# Designing a minibinder for a Bacteroidota flavin reductase

The target is a flavin reductase from Bacteroidota.

Target sequence: MLKRLLKRSEYDALEQRYRTQYFNSIVGHKNICLIGTKDFQDRTNLAIFNSLVHIGSNPPLLGIIFRPDSVQRHTYENILSTKEYTVNLIAESDIAAAHQTAARYLREQSEFDQTGLDAEYLKGFHAPLVASSPIAIGVAFRNNIAIPLNGTNLVIGEVQWIKYPEEIVAPDGFADLTKAGIVGCIGLDAYTRGTLVQRFEYAKPDKPPRIKS

Starting binder sequence: SSNREEDENNFVGRLVYRFLEGESIDDYLESFRDVHPNDSDYIIDFILALLEKVMEVSGSEANVERLVEVMKKYFTPEQVQAALEEFRRRRQ

Folding the sequences together gives this model.
Amino acid sequence: MLKRLLKRSEYDALEQRYRTQYFNSIVGHKNICLIGTKDFQDRTNLAIFNSLVHIGSNPPLLGIIFRPDSVQRHTYENILSTKEYTVNLIAESDIAAAHQTAARYLREQSEFDQTGLDAEYLKGFHAPLVASSPIAIGVAFRNNIAIPLNGTNLVIGEVQWIKYPEEIVAPDGFADLTKAGIVGCIGLDAYTRGTLVQRFEYAKPDKPPRIKS
Amino acid sequence: SSNREEDENNFVGRLVYRFLEGESIDDYLESFRDVHPNDSDYIIDFILALLEKVMEVSGSEANVERLVEVMKKYFTPEQVQAALEEFRRRRQ
């Protein structure tokens, strides 16, 4: 397969819509999720994000990149002001509704209502989760880190609860998301179904790779 | 009176219970101000929601007055006064 070298000056010269599609897709598969929030007036919000990142497991921290001057503004404001949100992994059957949450709705137009995805609430947690989501995570806001290079913000939250199907978790704790119909994404608009290729034992420098049984 | 179980699933309700039980709400107020710096009407609505919930839950003008003093640390005199005027108007 012949490869092209694209230098930065050539990248900068690309047409804007082409460049956006190219860069968002070429850098790899992304975690896609819906973020559920509610403001102090009980107006709900639901927005799709492809920037979910695992930061650590002790304490359990998740990160998301926000652009506050975009359609993500309502989600960002709700998280910072009310300090609770949900992260909802997306079932394959929900991808059309999930994608539609990216439309430019007014604050008064809840994406739950506009897409037909149902909100669900857990006792003691005010942010809605997506009822049809196979895995929903309750998160408490912890830190908002500005990234001056491009004007984005990294929002860091600490996991408070996880609602998940027990049957996808192996005896060693591994959660096989491919058994739950959970989608990933490439770029901004392409949704992917995962296939588990292979698990390996912990890597050691003096041993060849070993397949986990 | 209010329904505490319902209020615990509501941000304003949880904040008010935190306040009435002697816990600090300063971080929440500061964050709200900083996130909505150009939306004075929204800030006024937020102050009003807290004033009404404190009165609803506690029945105490003293607790309303105490909340007002905390609010003055984070919001402008104009914002606090506007919320107070509306609060008093609604109680007539």

All structures and binding outcomes here come from computation, and none has been measured.

## Phe11Leu and Val35Ile

Q: What happens on changing the binder's phenylalanine 11 to leucine and valine 35 to isoleucine?

A: Predicted binding is reduced, and the variant is dropped. Originally, Phe11 in helix 2 lies against the target's Phe40, Thr82 and His126, while Val35 in helix 3 meets its Glu77 and Leu80. The variant has no reliable pose. Leucine may cover less surface than a ring, but either mutation could be responsible.

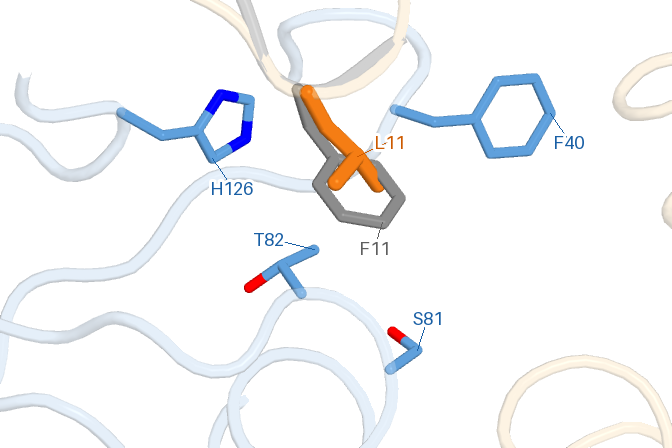
Phe11Leu, with the old side chain gray, the new one orange, and target Phe40, Ser81, Thr82 and His126 blue. Throughout, dashed lines are the polar contacts of just the one model drawn; the text goes by what most predictions agree on, which may be fewer bonds.

## Asn10Ser and Arg14Gln

Q: How does the binder respond to asparagine 10 to serine with arginine 14 to glutamine?

A: Predicted binding is improved, making this the best design so far. Loop residue 10 gives up its hydrogen bond to target Asp42. In helix 2, Gln14 loses arginine's salt bridge to target Glu84, keeps the bond to Gly124's backbone, and gains a hydrogen bond and packing with His126. Binder Glu8 and Asn9 also make new contacts along target residues 121 to 123, so a better fit to that loop may outweigh the losses.

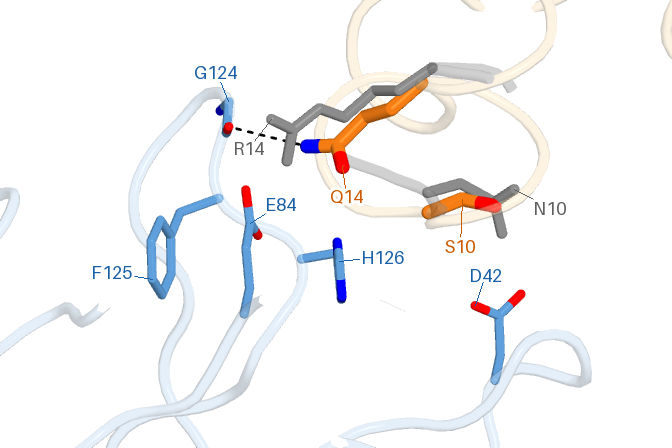
Arg14Gln and Asn10Ser near target Asp42, Glu84, Gly124 and His126.

## Ser10Asp, Phe11Trp and Phe46Lys

Q: What about serine 10 to aspartate, phenylalanine 11 to tryptophan and phenylalanine 46 to lysine?

A: The modelled interaction gets much weaker, with no dependable pose. Binder Phe11 and Phe46, the latter in helix 4, both rested on target Phe40. Tryptophan may crowd that patch, lysine brings charge to it, and Asp10 could repel target Asp42.

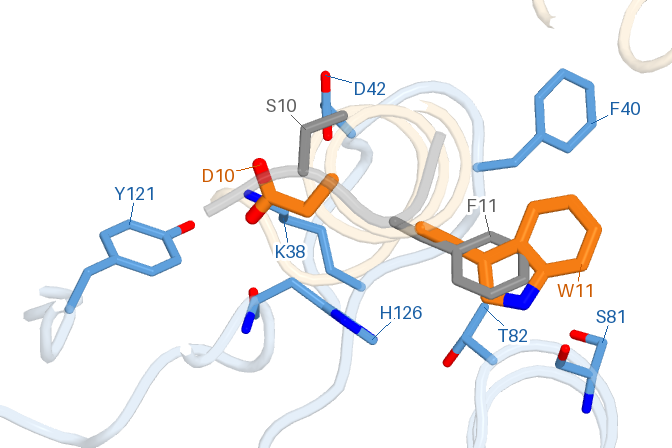
Phe11Trp and Ser10Asp, overlaid on the earlier pose, near target Phe40, Asp42 and His126.

## Glu8Asp and Phe32Asp

Q: Suppose we change glutamate 8 to aspartate and phenylalanine 32 to aspartate?

A: Predicted binding is sharply reduced. In helix 1, Glu8 lay against target Lys123 and bonded backbone to backbone with Phe125; the shorter Asp8 only grazes that loop, and binder Asn9 and Gln14 lose hydrogen bonds there. In helix 3, Asp32 abandons the ring's contact with target Phe40 and hardly reaches Ser81. Two parts of the interface loosen together.

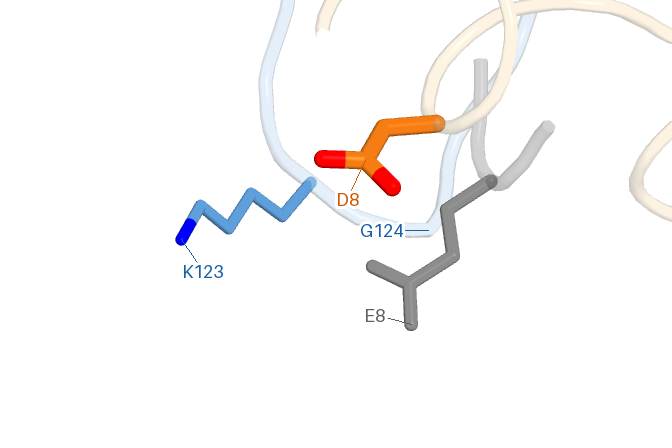
Glu8Asp beside target Lys123 and Gly124.

## Asn9Asp and Tyr42Arg

Q: Where do asparagine 9 to aspartate and tyrosine 42 to arginine lead?

A: To a far weaker modelled interaction, without a trustworthy pose. Asn9, in helix 1, bonded to the backbones of target Leu122 and Phe125, and aspartate lacks its side-chain hydrogen-bond donor. Tyr42, in helix 4, bonded to target Asp39 and offered Phe40 an aromatic partner, which arginine may replace poorly.

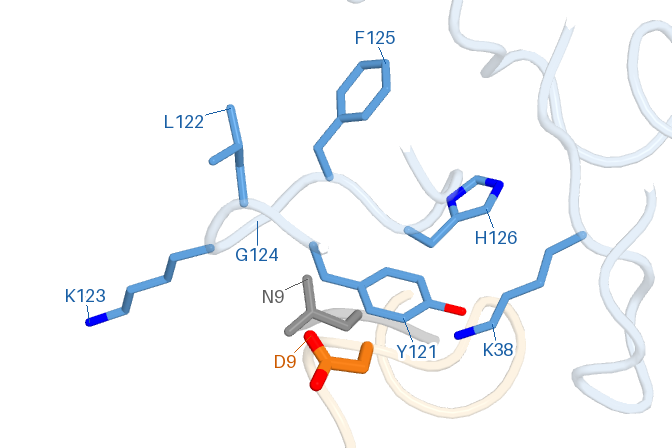
Asn9Asp with target Lys38 and the loop from Tyr121 to His126.

## His36Phe and Asp45Leu

Q: What follows from histidine 36 to phenylalanine and aspartate 45 to leucine?

A: The modelled interaction gets stronger, and this becomes the best design so far. Loop residue Phe36 leans on target Glu77 as histidine did, and binder Val35 adds contact with target Ser81. Leu45, in helix 4, only brushes target Phe40, where aspartate packed. The contacts explain little, though removing a charge beside that hydrophobic ring may help.

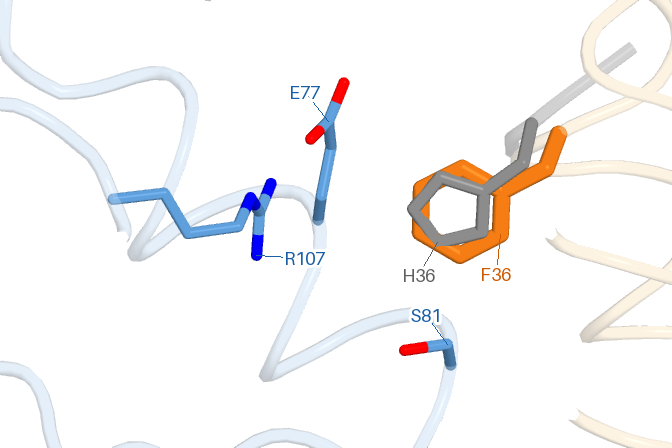
His36Phe near target Glu77, Ser81 and Arg107.

## Val35Ala and Phe36Trp

Q: How do valine 35 to alanine and phenylalanine 36 to tryptophan fare?

A: Predicted binding is greatly reduced. The smaller Ala35 retains target Leu80 and Ser81 but loses Glu77, which Trp36 still touches. Thinner packing or an oversized ring could be the cause, although so small a change in contacts hardly explains the drop.

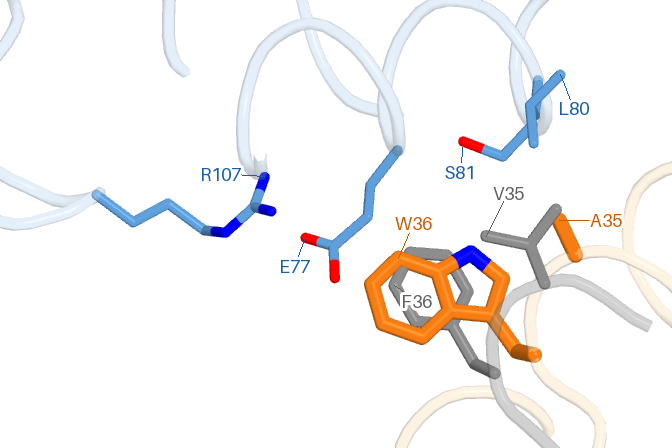
Val35Ala and Phe36Trp near target Glu77, Leu80 and Ser81.

## Glu5Asp and Gln14Arg

Q: What is the effect of glutamate 5 to aspartate with glutamine 14 to arginine?

A: Predicted binding is essentially unchanged, so the best design so far stands. Position 5, in helix 1, has no lasting target contact either way. Arg14 recovers the salt bridge to target Glu84 and bonds to Gly124 and His126, but loses the packing on His126. An extra salt bridge need not bring a net gain.

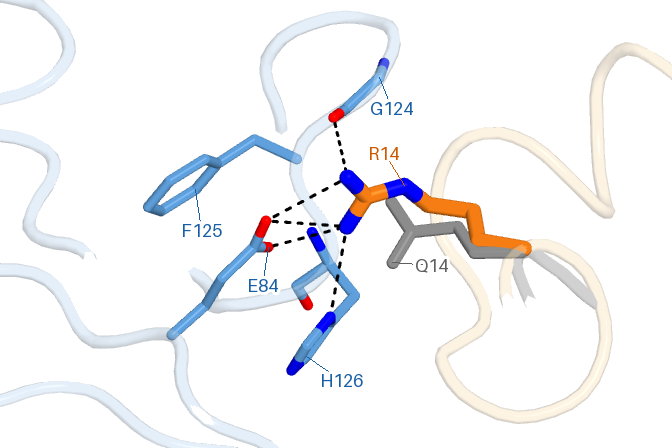
Gln14Arg near target Glu84, Gly124 and His126.

## Phe11His and Phe36Gln

Q: And phenylalanine 11 to histidine with phenylalanine 36 to glutamine?

A: Predicted binding falls steeply, and no convincing pose emerges. Both mutations put polar groups where hydrophobic rings packed, one against target Phe40, Thr82 and His126, the other against Glu77. Since the starting binder manages with a polar His36, position 11 is the likelier culprit.

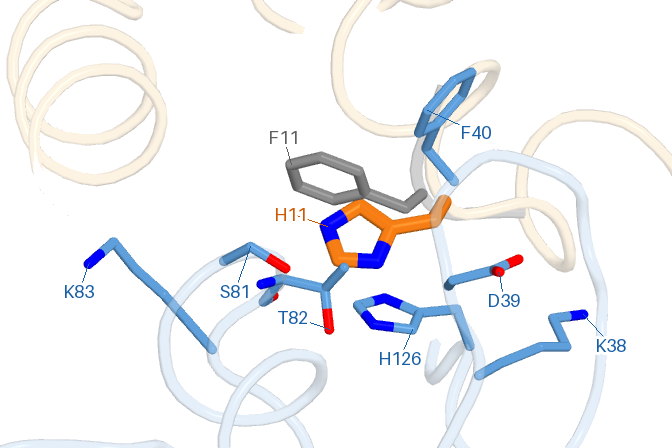
Phe11His, overlaid on the earlier pose, near target Phe40, Thr82 and His126.

## Tyr28Arg, Phe32Pro and Phe46Tyr

Q: What comes of tyrosine 28 to arginine, phenylalanine 32 to proline and phenylalanine 46 to tyrosine?

A: The modelled interaction is much weaker, despite new hydrogen bonds to target Asp42. Pro32 loses target Phe40 and Ser81, and may distort helix 3. Arg28, in the same helix, still meets target Lys83 but pairs like charges. Tyr46 stays on target Phe40.

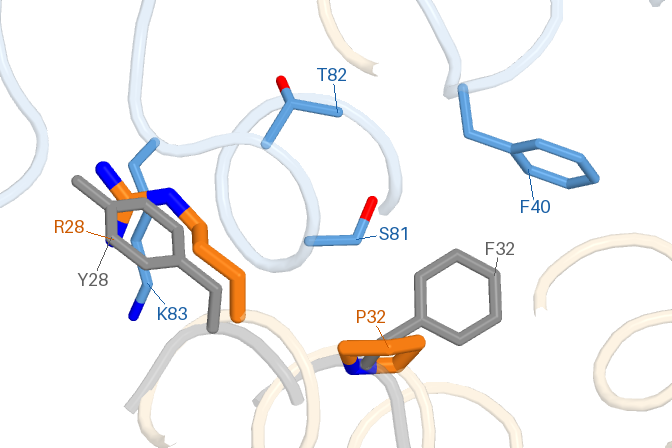
Tyr28Arg and Phe32Pro near target Phe40, Ser81 and Lys83.

## Glu8Gly and Gln14Arg

Q: What if glutamate 8 to glycine accompanies glutamine 14 to arginine?

A: Predicted binding is reduced. Arg14 again reaches target Glu84, but Gly8 loses Lys123, and binder Asn9 loses its bonds to target Leu122 and Phe125. Arg14 was tolerated earlier, which points toward glycine. Asp8 accompanied the same losses, suggesting that glutamate's length helps seat helix 1.

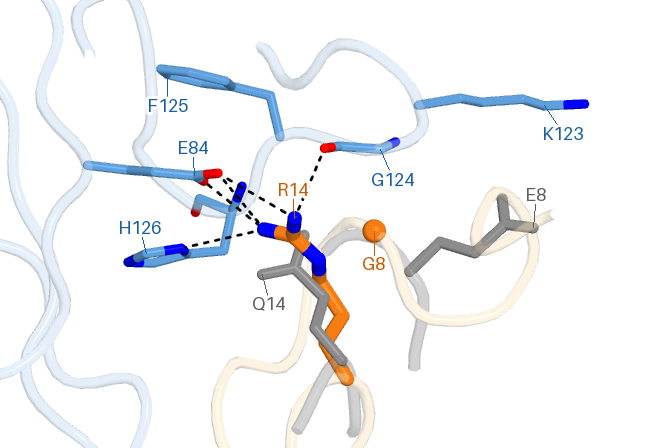
Gln14Arg and Glu8Gly near target Glu84, Lys123, Gly124 and His126.

## Phe36Arg and Phe46Glu

Q: How does the binder take phenylalanine 36 to arginine and phenylalanine 46 to glutamate?

A: Predicted binding is heavily reduced, leaving the pose uncertain. Arg36 could in principle pair with target Glu77, but nothing confirms this. Glu46 replaces a ring on target Phe40 with a charge, which is probably costly, as lysine may have been earlier.

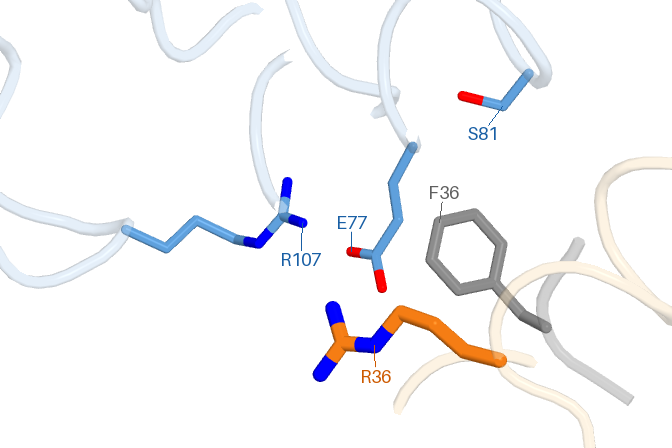
Phe36Arg near target Glu77, Ser81 and Arg107.

## Phe11Tyr and Tyr28Val

Q: What results from phenylalanine 11 to tyrosine and tyrosine 28 to valine?

A: The modelled interaction weakens greatly. Tyr11 keeps all of phenylalanine's partners and adds a hydrogen bond to target Ser81's backbone, while the short Val28 loses target Lys83. That lost packing is a plausible cause, though burying a hydroxyl could also carry a cost.

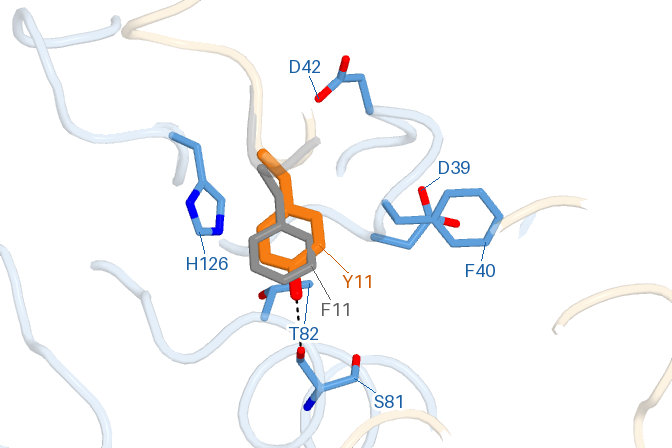
Phe11Tyr near target Phe40, Ser81, Thr82 and His126.

## Ser31Glu, Val35Ile and Leu45Thr

Q: Consider serine 31 to glutamate, valine 35 to isoleucine and leucine 45 to threonine: what happens?

A: Predicted binding is much reduced. In helix 3, Glu31 turns a hydrogen bond with target Lys83 into a salt bridge, but Ile35 loses target Glu77. Thr45 rests against target Phe40. Farther away, binder Asn9 loses target Tyr121 and binder Gln14 loses target His126, suggesting that bulkier side chains shift the whole fit.

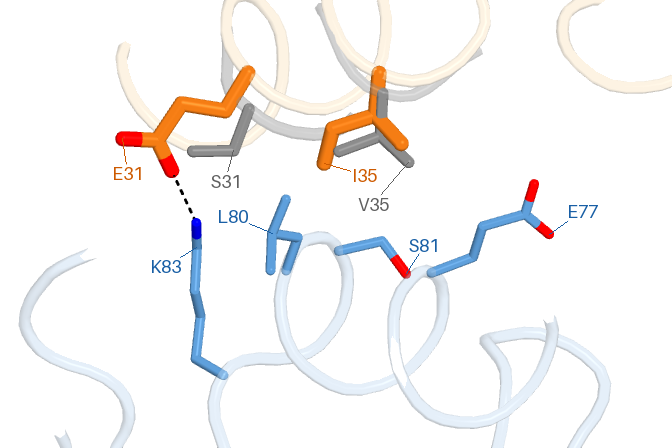
Val35Ile and Ser31Glu near target Glu77, Leu80 and Lys83.

## Gln14Arg, Ser24Asp and Leu29Phe

Q: What do glutamine 14 to arginine, serine 24 to aspartate and leucine 29 to phenylalanine do together?

A: Predicted binding is improved, giving a new best design so far. Arg14 bridges to target Glu84 again, binder Glu8 gains a backbone bond with target Gly124, and binder Phe36 reaches target Ser81. Neither Asp24, in a loop, nor Phe29, in helix 3, holds a target contact. Since Arg14 brought no gain in earlier pairings, these two may help by adjusting the binder's fold.

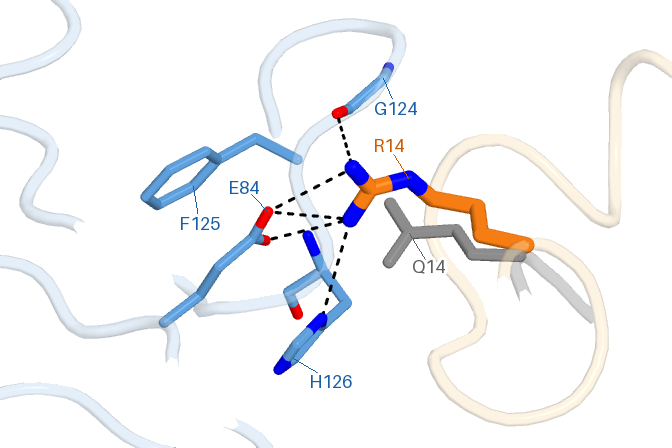
Gln14Arg with target Glu84, Gly124, Phe125 and His126.

## Tyr28His and Tyr42Asn

Q: What changes with tyrosine 28 to histidine and tyrosine 42 to asparagine?

A: The modelled interaction gets weaker. His28 still lies against target Lys83, but Asn42 scarcely reaches target Phe40, and binder Phe36 loses target Ser81. A hydrogen bond from binder Ser10 to target Asp42 apparently cannot compensate for the reduced aromatic surface.

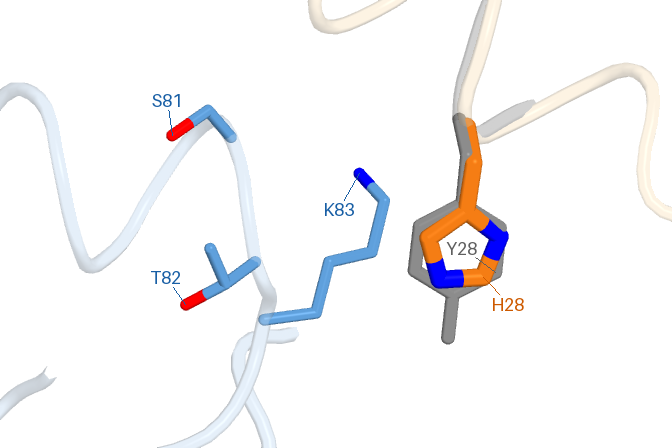
Tyr28His near target Ser81, Thr82 and Lys83.

## Phe11Asp, Val12Ala and Phe46Thr

Q: What about phenylalanine 11 to aspartate, valine 12 to alanine and phenylalanine 46 to threonine?

A: Predicted binding is drastically reduced, with no credible pose. All three original side chains, including Val12 in helix 2, pressed against target Phe40. Shrinking them and adding a charge probably dismantles its hydrophobic cradle.

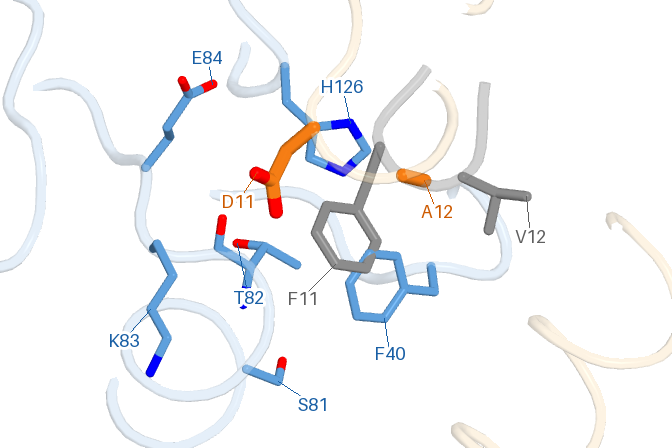
Phe11Asp and Val12Ala near target Phe40, Thr82 and His126.

## The resulting design

The best design overall comes from the Gln14Arg, Ser24Asp and Leu29Phe variant. It also carries Asn10Ser, His36Phe and Asp45Leu, with position 14 back at its original arginine. Its interface is confidently modelled, and predicted binding is much improved over the start.

Final sequence: SSNREEDENSFVGRLVYRFLEGEDIDDYFESFRDVFPNDSDYIILFILALLEKVMEVSGSEANVERLVEVMKKYFTPEQVQAALEEFRRRRQ

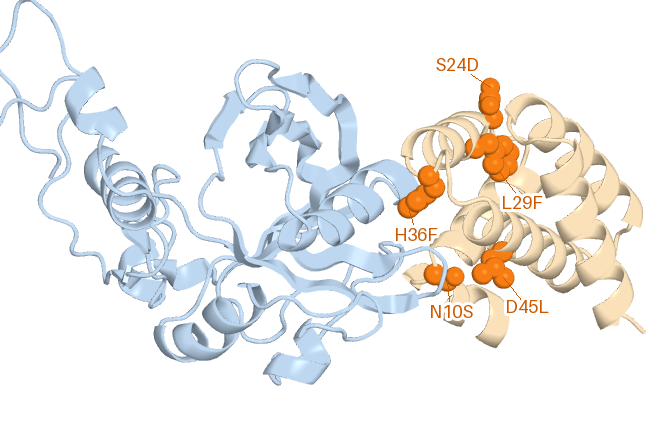
The final complex, with the target pale blue, the binder pale orange, and side chains that differ from the start as orange spheres.

## What this target wants

Most of all, the predictions favor a hydrophobic cradle for target Phe40: binder Phe11, Phe32, Tyr42 and Phe46 as rings, supported by Val12, Leu45 and Ala49. Along the target's 121 to 126 loop, they favor binder Glu8 and Asn9 for packing and backbone hydrogen bonds, with arginine or glutamine at 14. Binder Tyr28 and the small Ser31 suit target Lys83, while Val35 and Phe36 cover target Glu77, Leu80 and Ser81.

Because mutations came in groups, individual preferences remain inferences. The predictions argue against charged or shrunken replacements for the cradle's rings, shortening Glu8 or Tyr28, resizing Val35, putting proline in helix 3, and gaining a polar contact at the expense of packing.